Interviewer: The target is a flagellar protein from Paenibacillus, possibly just one domain of it: MPLANCKGCGKLMISRKMPYCPDCKTKQDLLYRQIRDYLKENPGSTLLDVHTNTGIPISTVIELRKEDYIPYS

The starting binder is an antibody Fv, numbered sequentially along each chain: VH: EVKLEESGGGLVQPGGSMKLSCVASGFTSSSIWFNWVRQSPEKGLEWVAEIGIYRDDAVTYYAESVKGRFTISSDKSKRSVYLQMNNLRAEDTGIYFCSLRERVSTYWGQGTLVTVSS VL: QAVVTQESALTTSPGETVTLTCRSSTGAVSELYSANWVQEKPDHLFTGLIGGTINRNPGVPARFSGSLIGDKAALTITGAQTDDEAIYFCALIYINTTVFGGGTKLTVL

Structure prediction before any mutation:
Amino acid sequence: MPLANCKGCGKLMISRKMPYCPDCKTKQDLLYRQIRDYLKENPGSTLLDVHTNTGIPISTVIELRKEDYIPYS
Amino acid sequence: EVKLEESGGGLVQPGGSMKLSCVASGFTSSSIWFNWVRQSPEKGLEWVAEIGIYRDDAVTYYAESVKGRFTISSDKSKRSVYLQMNNLRAEDTGIYFCSLRERVSTYWGQGTLVTVSS
Amino acid sequence: QAVVTQESALTTSPGETVTLTCRSSTGAVSELYSANWVQEKPDHLFTGLIGGTINRNPGVPARFSGSLIGDKAALTITGAQTDDEAIYFCALIYINTTVFGGGTKLTVL
Repeated sequence: MPLANCKGCGKLMISRKMPYCPDCKTKQDLLYRQIRDYLKENPGSTLLDVHTNTGIPISTVIELRKEDYIPYS
Repeated sequence: EVKLEESGGGLVQPGGSMKLSCVASGFTSSSIWFNWVRQSPEKGLEWVAEIGIYRDDAVTYYAESVKGRFTISSDKSKRSVYLQMNNLRAEDTGIYFCSLRERVSTYWGQGTLVTVSS
Repeated sequence: QAVVTQESALTTSPGETVTLTCRSSTGAVSELYSANWVQEKPDHLFTGLIGGTINRNPGVPARFSGSLIGDKAALTITGAQTDDEAIYFCALIYINTTVFGGGTKLTVL
């Protein structure tokens, strides 16, 4: 597998479908749960609404909703 | 009204340690983001560290220049955020501000001066 | 890594409209970035103005607005006042990294 840079920290890693190293993946999992909880409580919200009301960077909201994000188990 | 008060700054020798504190009140969101930002004549404003707090979980992020030397932490019961600074260098000298991002709005404290000098 | 660039100084007059800009060295300031604008007055008094690129902080006067103009973030002051004389910093947030610009000194004569 080719190498890629982690989108979260820039560290070199083995290329993956979700482009985060294990440490950054853990952080993204926590942010994903926050986004999911917000959407459950606020059906019909846009990605901009999520950003505006949680403070999570818009780039993170877009990446986690746009991709097939699967939390590590 | 969101209010932030920093404390803990002072004079310290290179290689020394110091802990800054920030007490915050007036925020209501369960999702809040605290930042330490420092100001110096040489570098202007420089982001140092961030802690994002949601329920019982926290995520932390650090500027490359401080990674491994600084630790940001929080104490929810005291409404406080801390910056533990170890192995301090002359270039860490500056006024350190606590900043809160609630939703997308930012709020700033008055700053605490850190001087790293022999 | 990214360098955020702002005008070093701008001069305007009371009642005029002035626009400050914020550019990233890594490309366009797009919807992937969240731009924050902060006002600094003497002595080191920082007030958040705009967050999320377009959102005015509570209590900030309506003459301050944020936007994207082309590949830059922008802060517009519509009807500048003499006490708007200050240094204005842009901060760009991307994936929990924040980079500040060098600040724009606004003079109102």

Where do they meet?

Designer: Heavy CDR-H2 lies along the target helix bearing K27, L30, R33 and D37. Heavy W33 and CDR-H3 cover target H51 to I56, and light CDR-L3 reaches target P57 and S59. All structures and binding effects here are computed, not measured.

Interviewer: Each round is compared with the best design so far, the reference. Does heavy W33K improve binding?

Designer: No, a large regression is predicted. The tryptophan rests against target L31, G55 and I56 and hydrogen-bonds to the T54 backbone. With lysine, no reliable pose emerges, suggesting this patch needs a broad, mostly nonpolar partner.

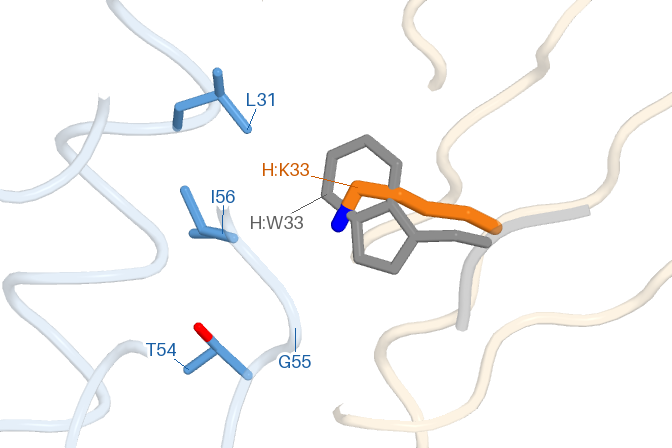
Heavy W33K near target L31, T54, G55 and I56, with the old side chain gray, the new orange and the target blue. Throughout, dashed lines are the polar contacts of just the one model drawn; some don't hold up in repeat predictions, and the text doesn't count them.

Interviewer: Does heavy W33R bring stronger binding?

Designer: No, predicted binding weakens sharply, again without a dependable pose. Arginine has a flat, hydrogen-bonding tip, but apparently cannot replace the ring against target L31 and I56.

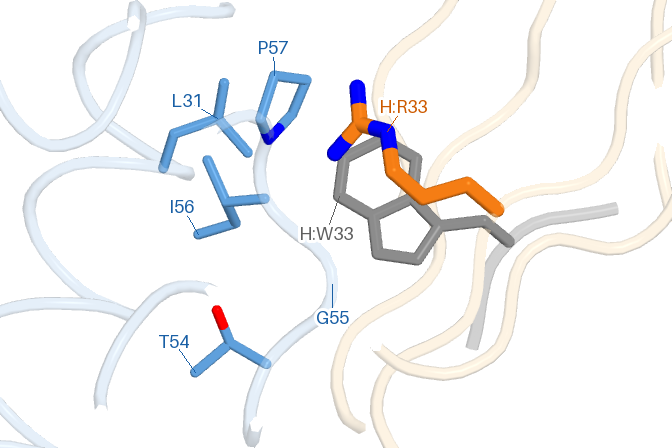
Heavy W33R near target L31, T54, G55, I56 and P57.

Interviewer: What does light G52D do to the complex?

Designer: It strengthens it greatly in the model and becomes the reference. Glycine only grazes target H51, whereas aspartate sits against H51 and P57. The pose shifts, adding contacts with target Y20, D23 and T26, so the benefit may not be local.

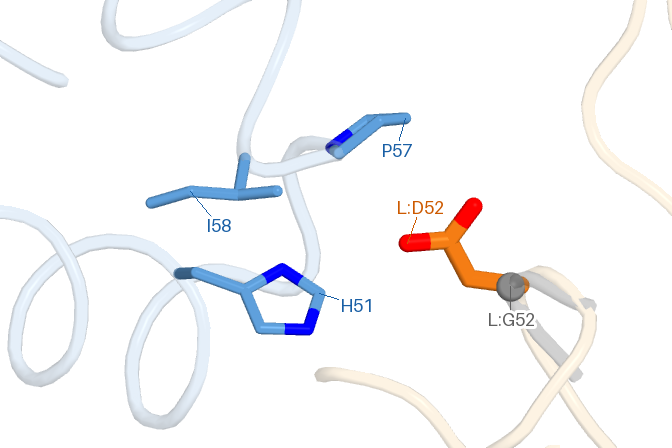
Light G52D near target H51, P57 and I58, with the old binder overlaid on the new pose.

Interviewer: If I introduce heavy Y54Q/light I95Q, does binding go down?

Designer: Yes, predicted binding drops steeply, and the pose changes. Heavy Q54 keeps target Q34 but loses L30 and the hydrogen bond to D37. Light Q95 gives up isoleucine's packing around target Y20, C24 and K27, making only a backbone bond to S59. Either loss could be responsible.

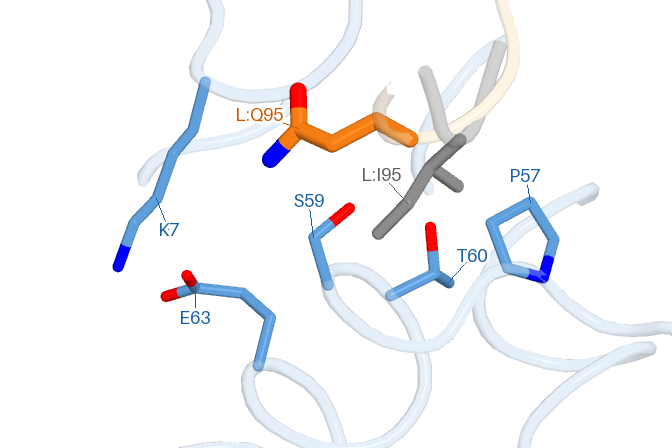
Light I95Q near target K7, S59, T60 and E63, with the old binder overlaid on the new pose.

Interviewer: Is heavy G52L/light S34D/light I95L an upgrade?

Designer: Yes, a large predicted upgrade, and all three carry forward. Heavy L52 meets target L30 and L31, a nonpolar patch that glycine scarcely reached. Light D34 closes on target P57. As the pose shifts, light L95 settles against target K7, G8, S59 and E63. No substitution can take sole credit.

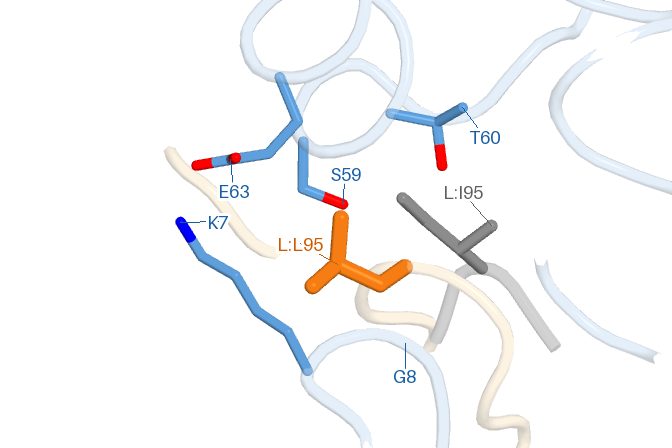
Light I95L near target K7, G8, S59 and E63, with the old binder overlaid on the new pose.

Interviewer: Does light T97N represent an improvement?

Designer: No, predicted binding is neither better nor worse, so threonine stays. It only skims target G8 and C9, while asparagine hydrogen-bonds to the C9 backbone. Light L95 loses target K7, perhaps offsetting that.

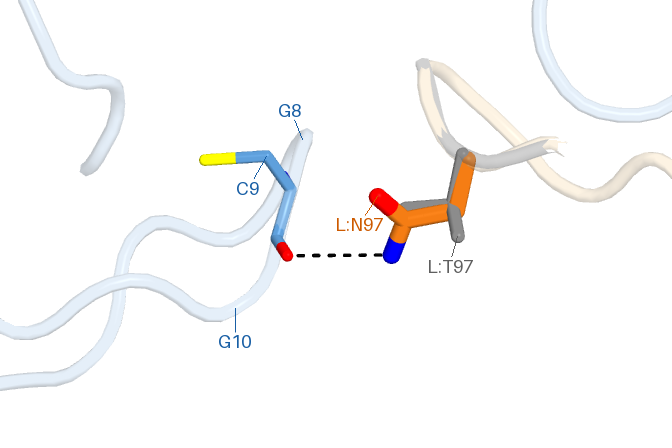
Light T97N near target G8, C9 and G10.

Interviewer: Does heavy R101G/light L32T bind more strongly than the reference?

Designer: No, predicted binding is far weaker, with no trustworthy pose. Glycine removes heavy R101's hydrogen bond to the target G55 backbone. Light L32 merely brushes target I58, S59 and I62, so I suspect the arginine, though this round cannot separate them.

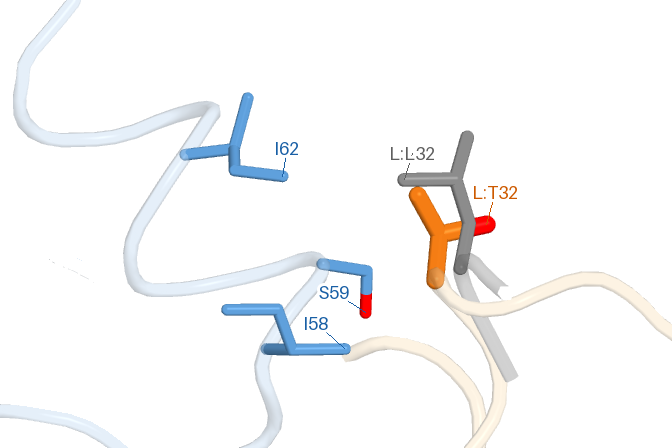
Light L32T near target I58, S59 and I62, with the variant overlaid on the earlier pose.

Interviewer: What does heavy L52M/V59F do to the complex?

Designer: It weakens it greatly in the model. Methionine hardly reaches target L31 and loses L30. Phenylalanine keeps valine's contacts with target K27 and L30 but loses T26. Compact, branched side chains may fit this helix face better.

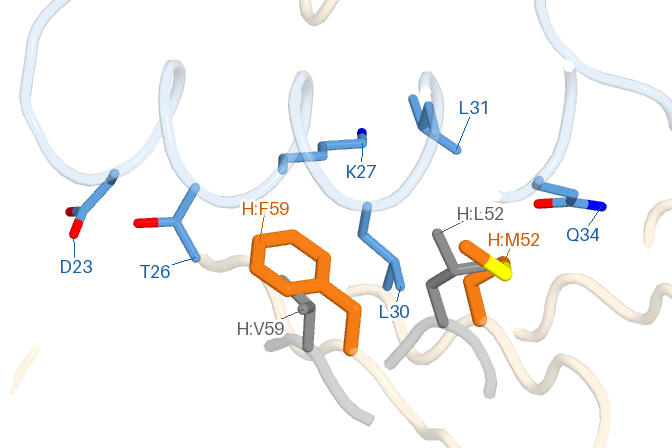
Heavy L52M/V59F near target T26, K27, L30 and L31.

Interviewer: So with heavy Y54H/light L32S, does binding go down?

Designer: Yes, the prediction falls a long way. Histidine preserves the hydrogen bond to target D37 but loses R33. Light S32 retains only a faint touch on target S59, and heavy W33 and light I93 both leave target P57. Keeping the D37 bond is apparently not enough.

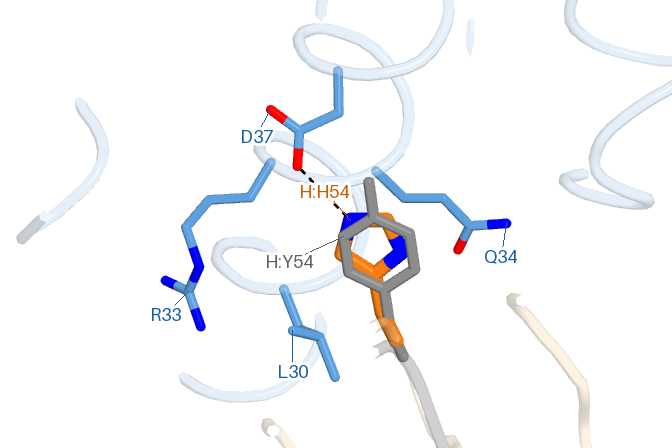
Heavy Y54H near target L30, R33, Q34 and D37.

Interviewer: Is heavy R103Q/light D52G an upgrade?

Designer: Yes, a predicted upgrade, and the new reference. Glutamine lies against target N53, as arginine did. Restoring light G52 sacrifices a hydrogen bond to target H51, but heavy V104 and light D34 now contact that histidine, possibly making the earlier aspartate dispensable.

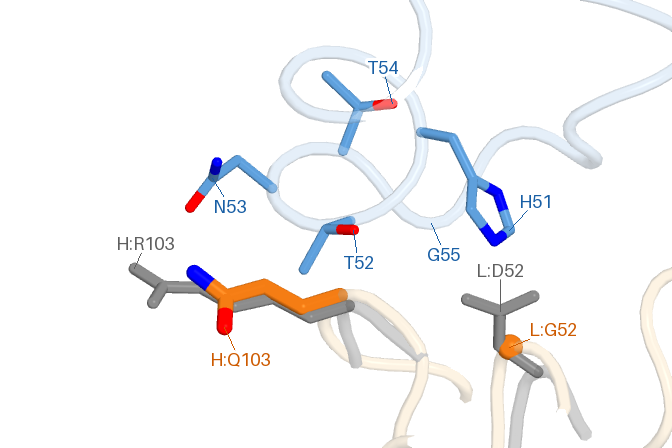
Heavy R103Q/light D52G near target H51, T52 and N53.

Interviewer: Does heavy V104N improve binding?

Designer: No, it is predicted to be about level, so valine remains. Packing against target H51 and T52 gives way to a hydrogen bond with the H51 backbone, seemingly an even trade.

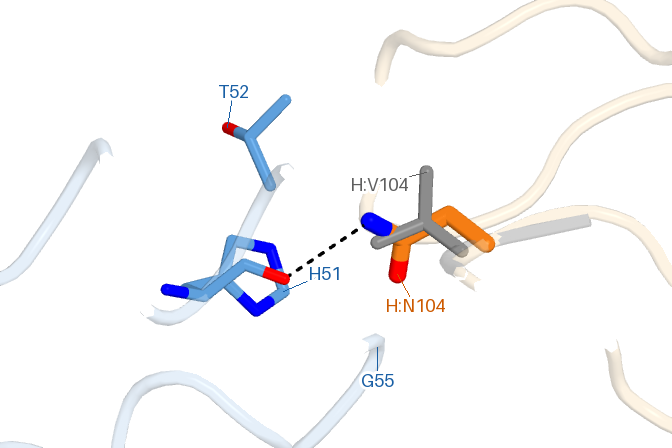
Heavy V104N near target H51, T52 and G55.

Interviewer: Does heavy Y54L/heavy D57T/light L95F bring stronger binding?

Designer: No, predicted binding weakens substantially. Heavy L54 cannot hydrogen-bond to target D37, heavy T57 loses the salt bridge to target R33, and heavy R55 loses its bridge to D37. Light F95 adds target T60, which seems poor compensation.

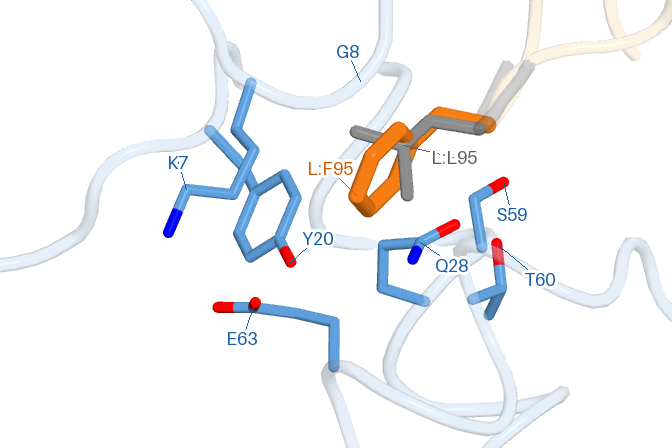
Light L95F near target K7, G8, S59, T60 and E63.

Interviewer: What does light I93M do to the complex?

Designer: Nothing notable is predicted, so isoleucine stays. Both side chains rest on target P57, which seems content with either nonpolar partner.

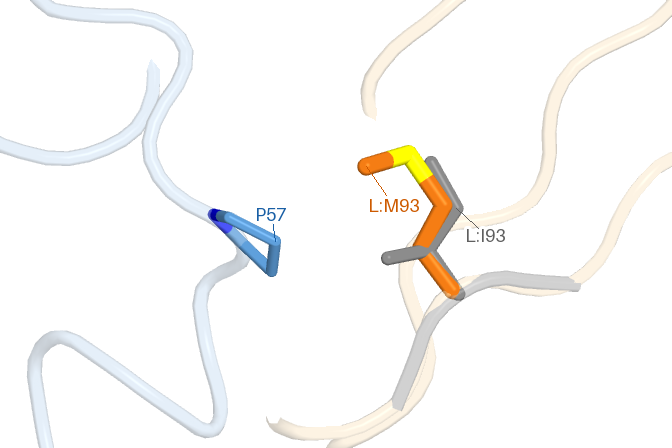
Light I93M beside target P57.

Interviewer: If I introduce heavy W33Y/light L32I, does binding go down?

Designer: Yes, markedly, in the prediction. Tyrosine gains hydrogen bonds to target Q34 and the T54 and I56 backbones, but loses tryptophan's packing against K27, L31 and P57. Heavy E50's salt bridge to target K27 also goes. Light I32 stays peripheral, so the smaller ring is the likelier cause.

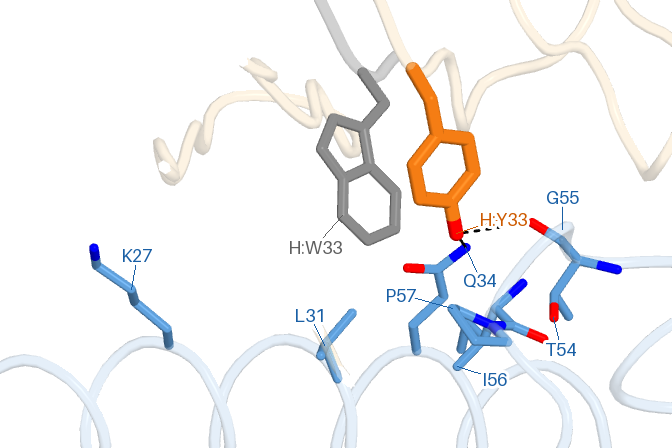
Heavy W33Y near target K27, L31, Q34, T54, I56 and P57.

Interviewer: Is heavy L52M/heavy D57N/light L95F an upgrade?

Designer: No, a large predicted downgrade. Heavy M52 loses target L30, neutral heavy N57 cannot form the salt bridge to target R33, and light F95 leaves target K7 and G8. Any of these may contribute.

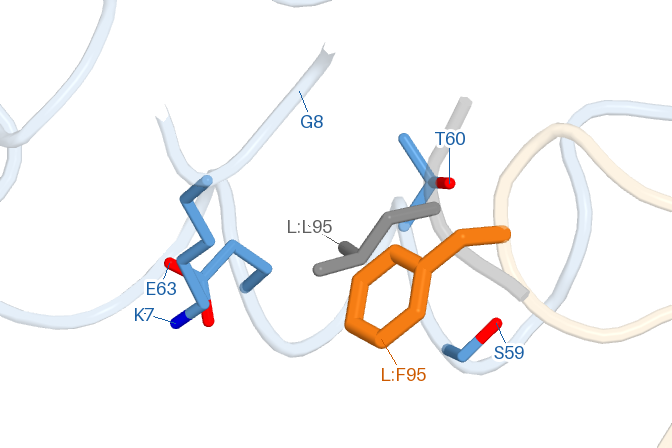
Light L95F near target K7, G8, S59, T60 and E63.

Interviewer: Does heavy S31H/heavy R101S/light N96E represent an improvement?

Designer: No, a major regression is predicted. Heavy H31 keeps the hydrogen bond to target Q34, but heavy S101 no longer reaches target G55. Light N96 hydrogen-bonds to target G8, K27 and Q28, and glutamate trades these for T60. The broken polar network plausibly matters.

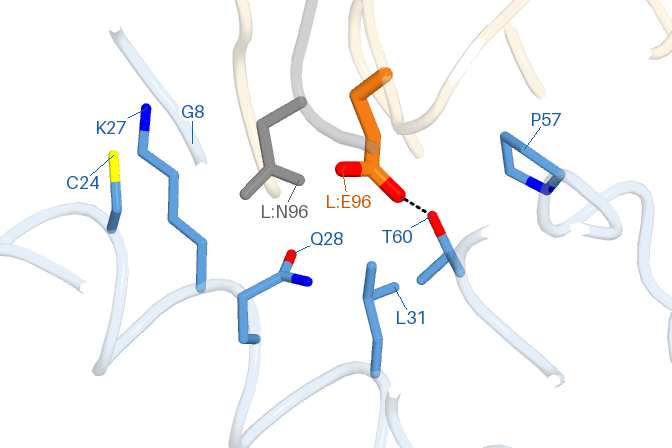
Light N96E near target G8, C24, K27, Q28 and T60.

Interviewer: Does heavy L52M/heavy Y54P/light T97L bind more strongly?

Designer: No, it is modelled as much weaker. Heavy M52 again loses target L30, and proline abandons all of tyrosine's contacts from target L30 to D37, probably the greater cost. Light L97 finds no lasting partner where threonine contributed little.

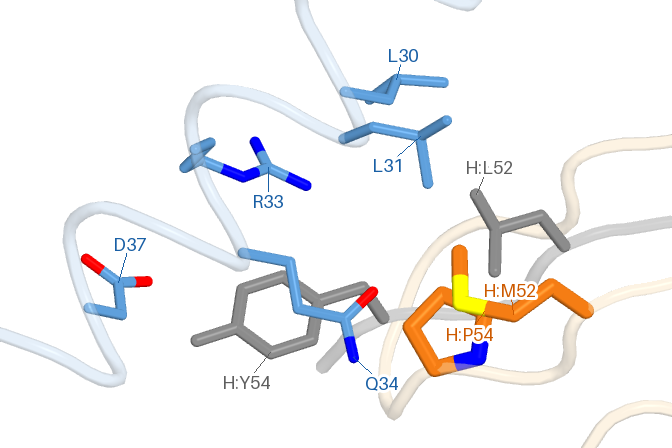
Heavy L52M/Y54P near target L30, L31, R33, Q34 and D37.

Interviewer: What does heavy L52G/Q103R do to the complex?

Designer: It weakens it in the model. Arginine gains a hydrogen bond to target N53, but glycine vacates target L30 and L31, and heavy W33 loses target K27 and P57. The lost nonpolar contact may outweigh the new bond.

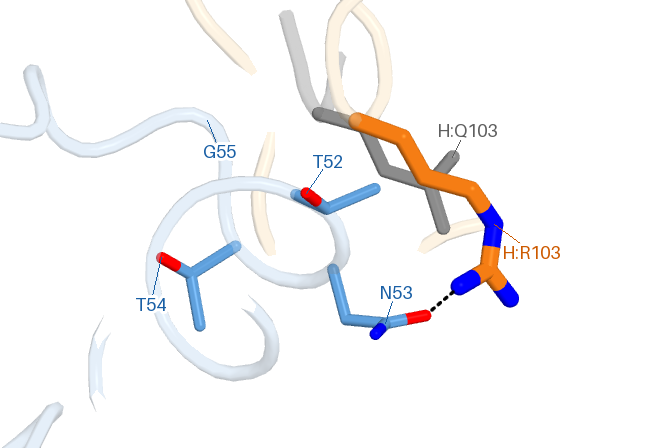
Heavy Q103R near target T52, N53, T54 and G55.

Interviewer: Which design is best overall?

Designer: The one carrying heavy G52L/R103Q and light S34D/I95L, predicted to bind far better than the start, with a confidently modelled interface: VH: EVKLEESGGGLVQPGGSMKLSCVASGFTSSSIWFNWVRQSPEKGLEWVAEILIYRDDAVTYYAESVKGRFTISSDKSKRSVYLQMNNLRAEDTGIYFCSLREQVSTYWGQGTLVTVSS VL: QAVVTQESALTTSPGETVTLTCRSSTGAVSELYDANWVQEKPDHLFTGLIGGTINRNPGVPARFSGSLIGDKAALTITGAQTDDEAIYFCALIYLNTTVFGGGTKLTVL

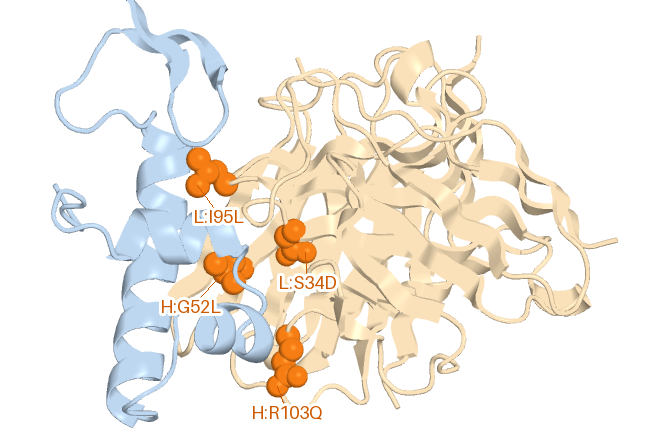
The final complex, target pale blue and binder pale orange, with side chains changed from the start as orange spheres.

Interviewer: What does this target want from a binder?

Designer: The predictions favor tryptophan at heavy 33 over target L31, I56 and P57, with leucine at heavy 52 and valine at heavy 59 covering target L30. Around them, they favor heavy Y54 and R55 at target D37, heavy D57 at target R33, and heavy R101 at the target G55 backbone. Neutral glutamine serves at heavy 103, while light L95 and N96 hold the region around target G8. Most of these preferences come from combined substitutions and remain inferences.

Light 93, light 97 and heavy 104 tolerate some change. The predictions argue against positive charge at heavy 33, shrinking heavy 54 or 101, neutralizing heavy 57, and giving up central packing for extra hydrogen bonds.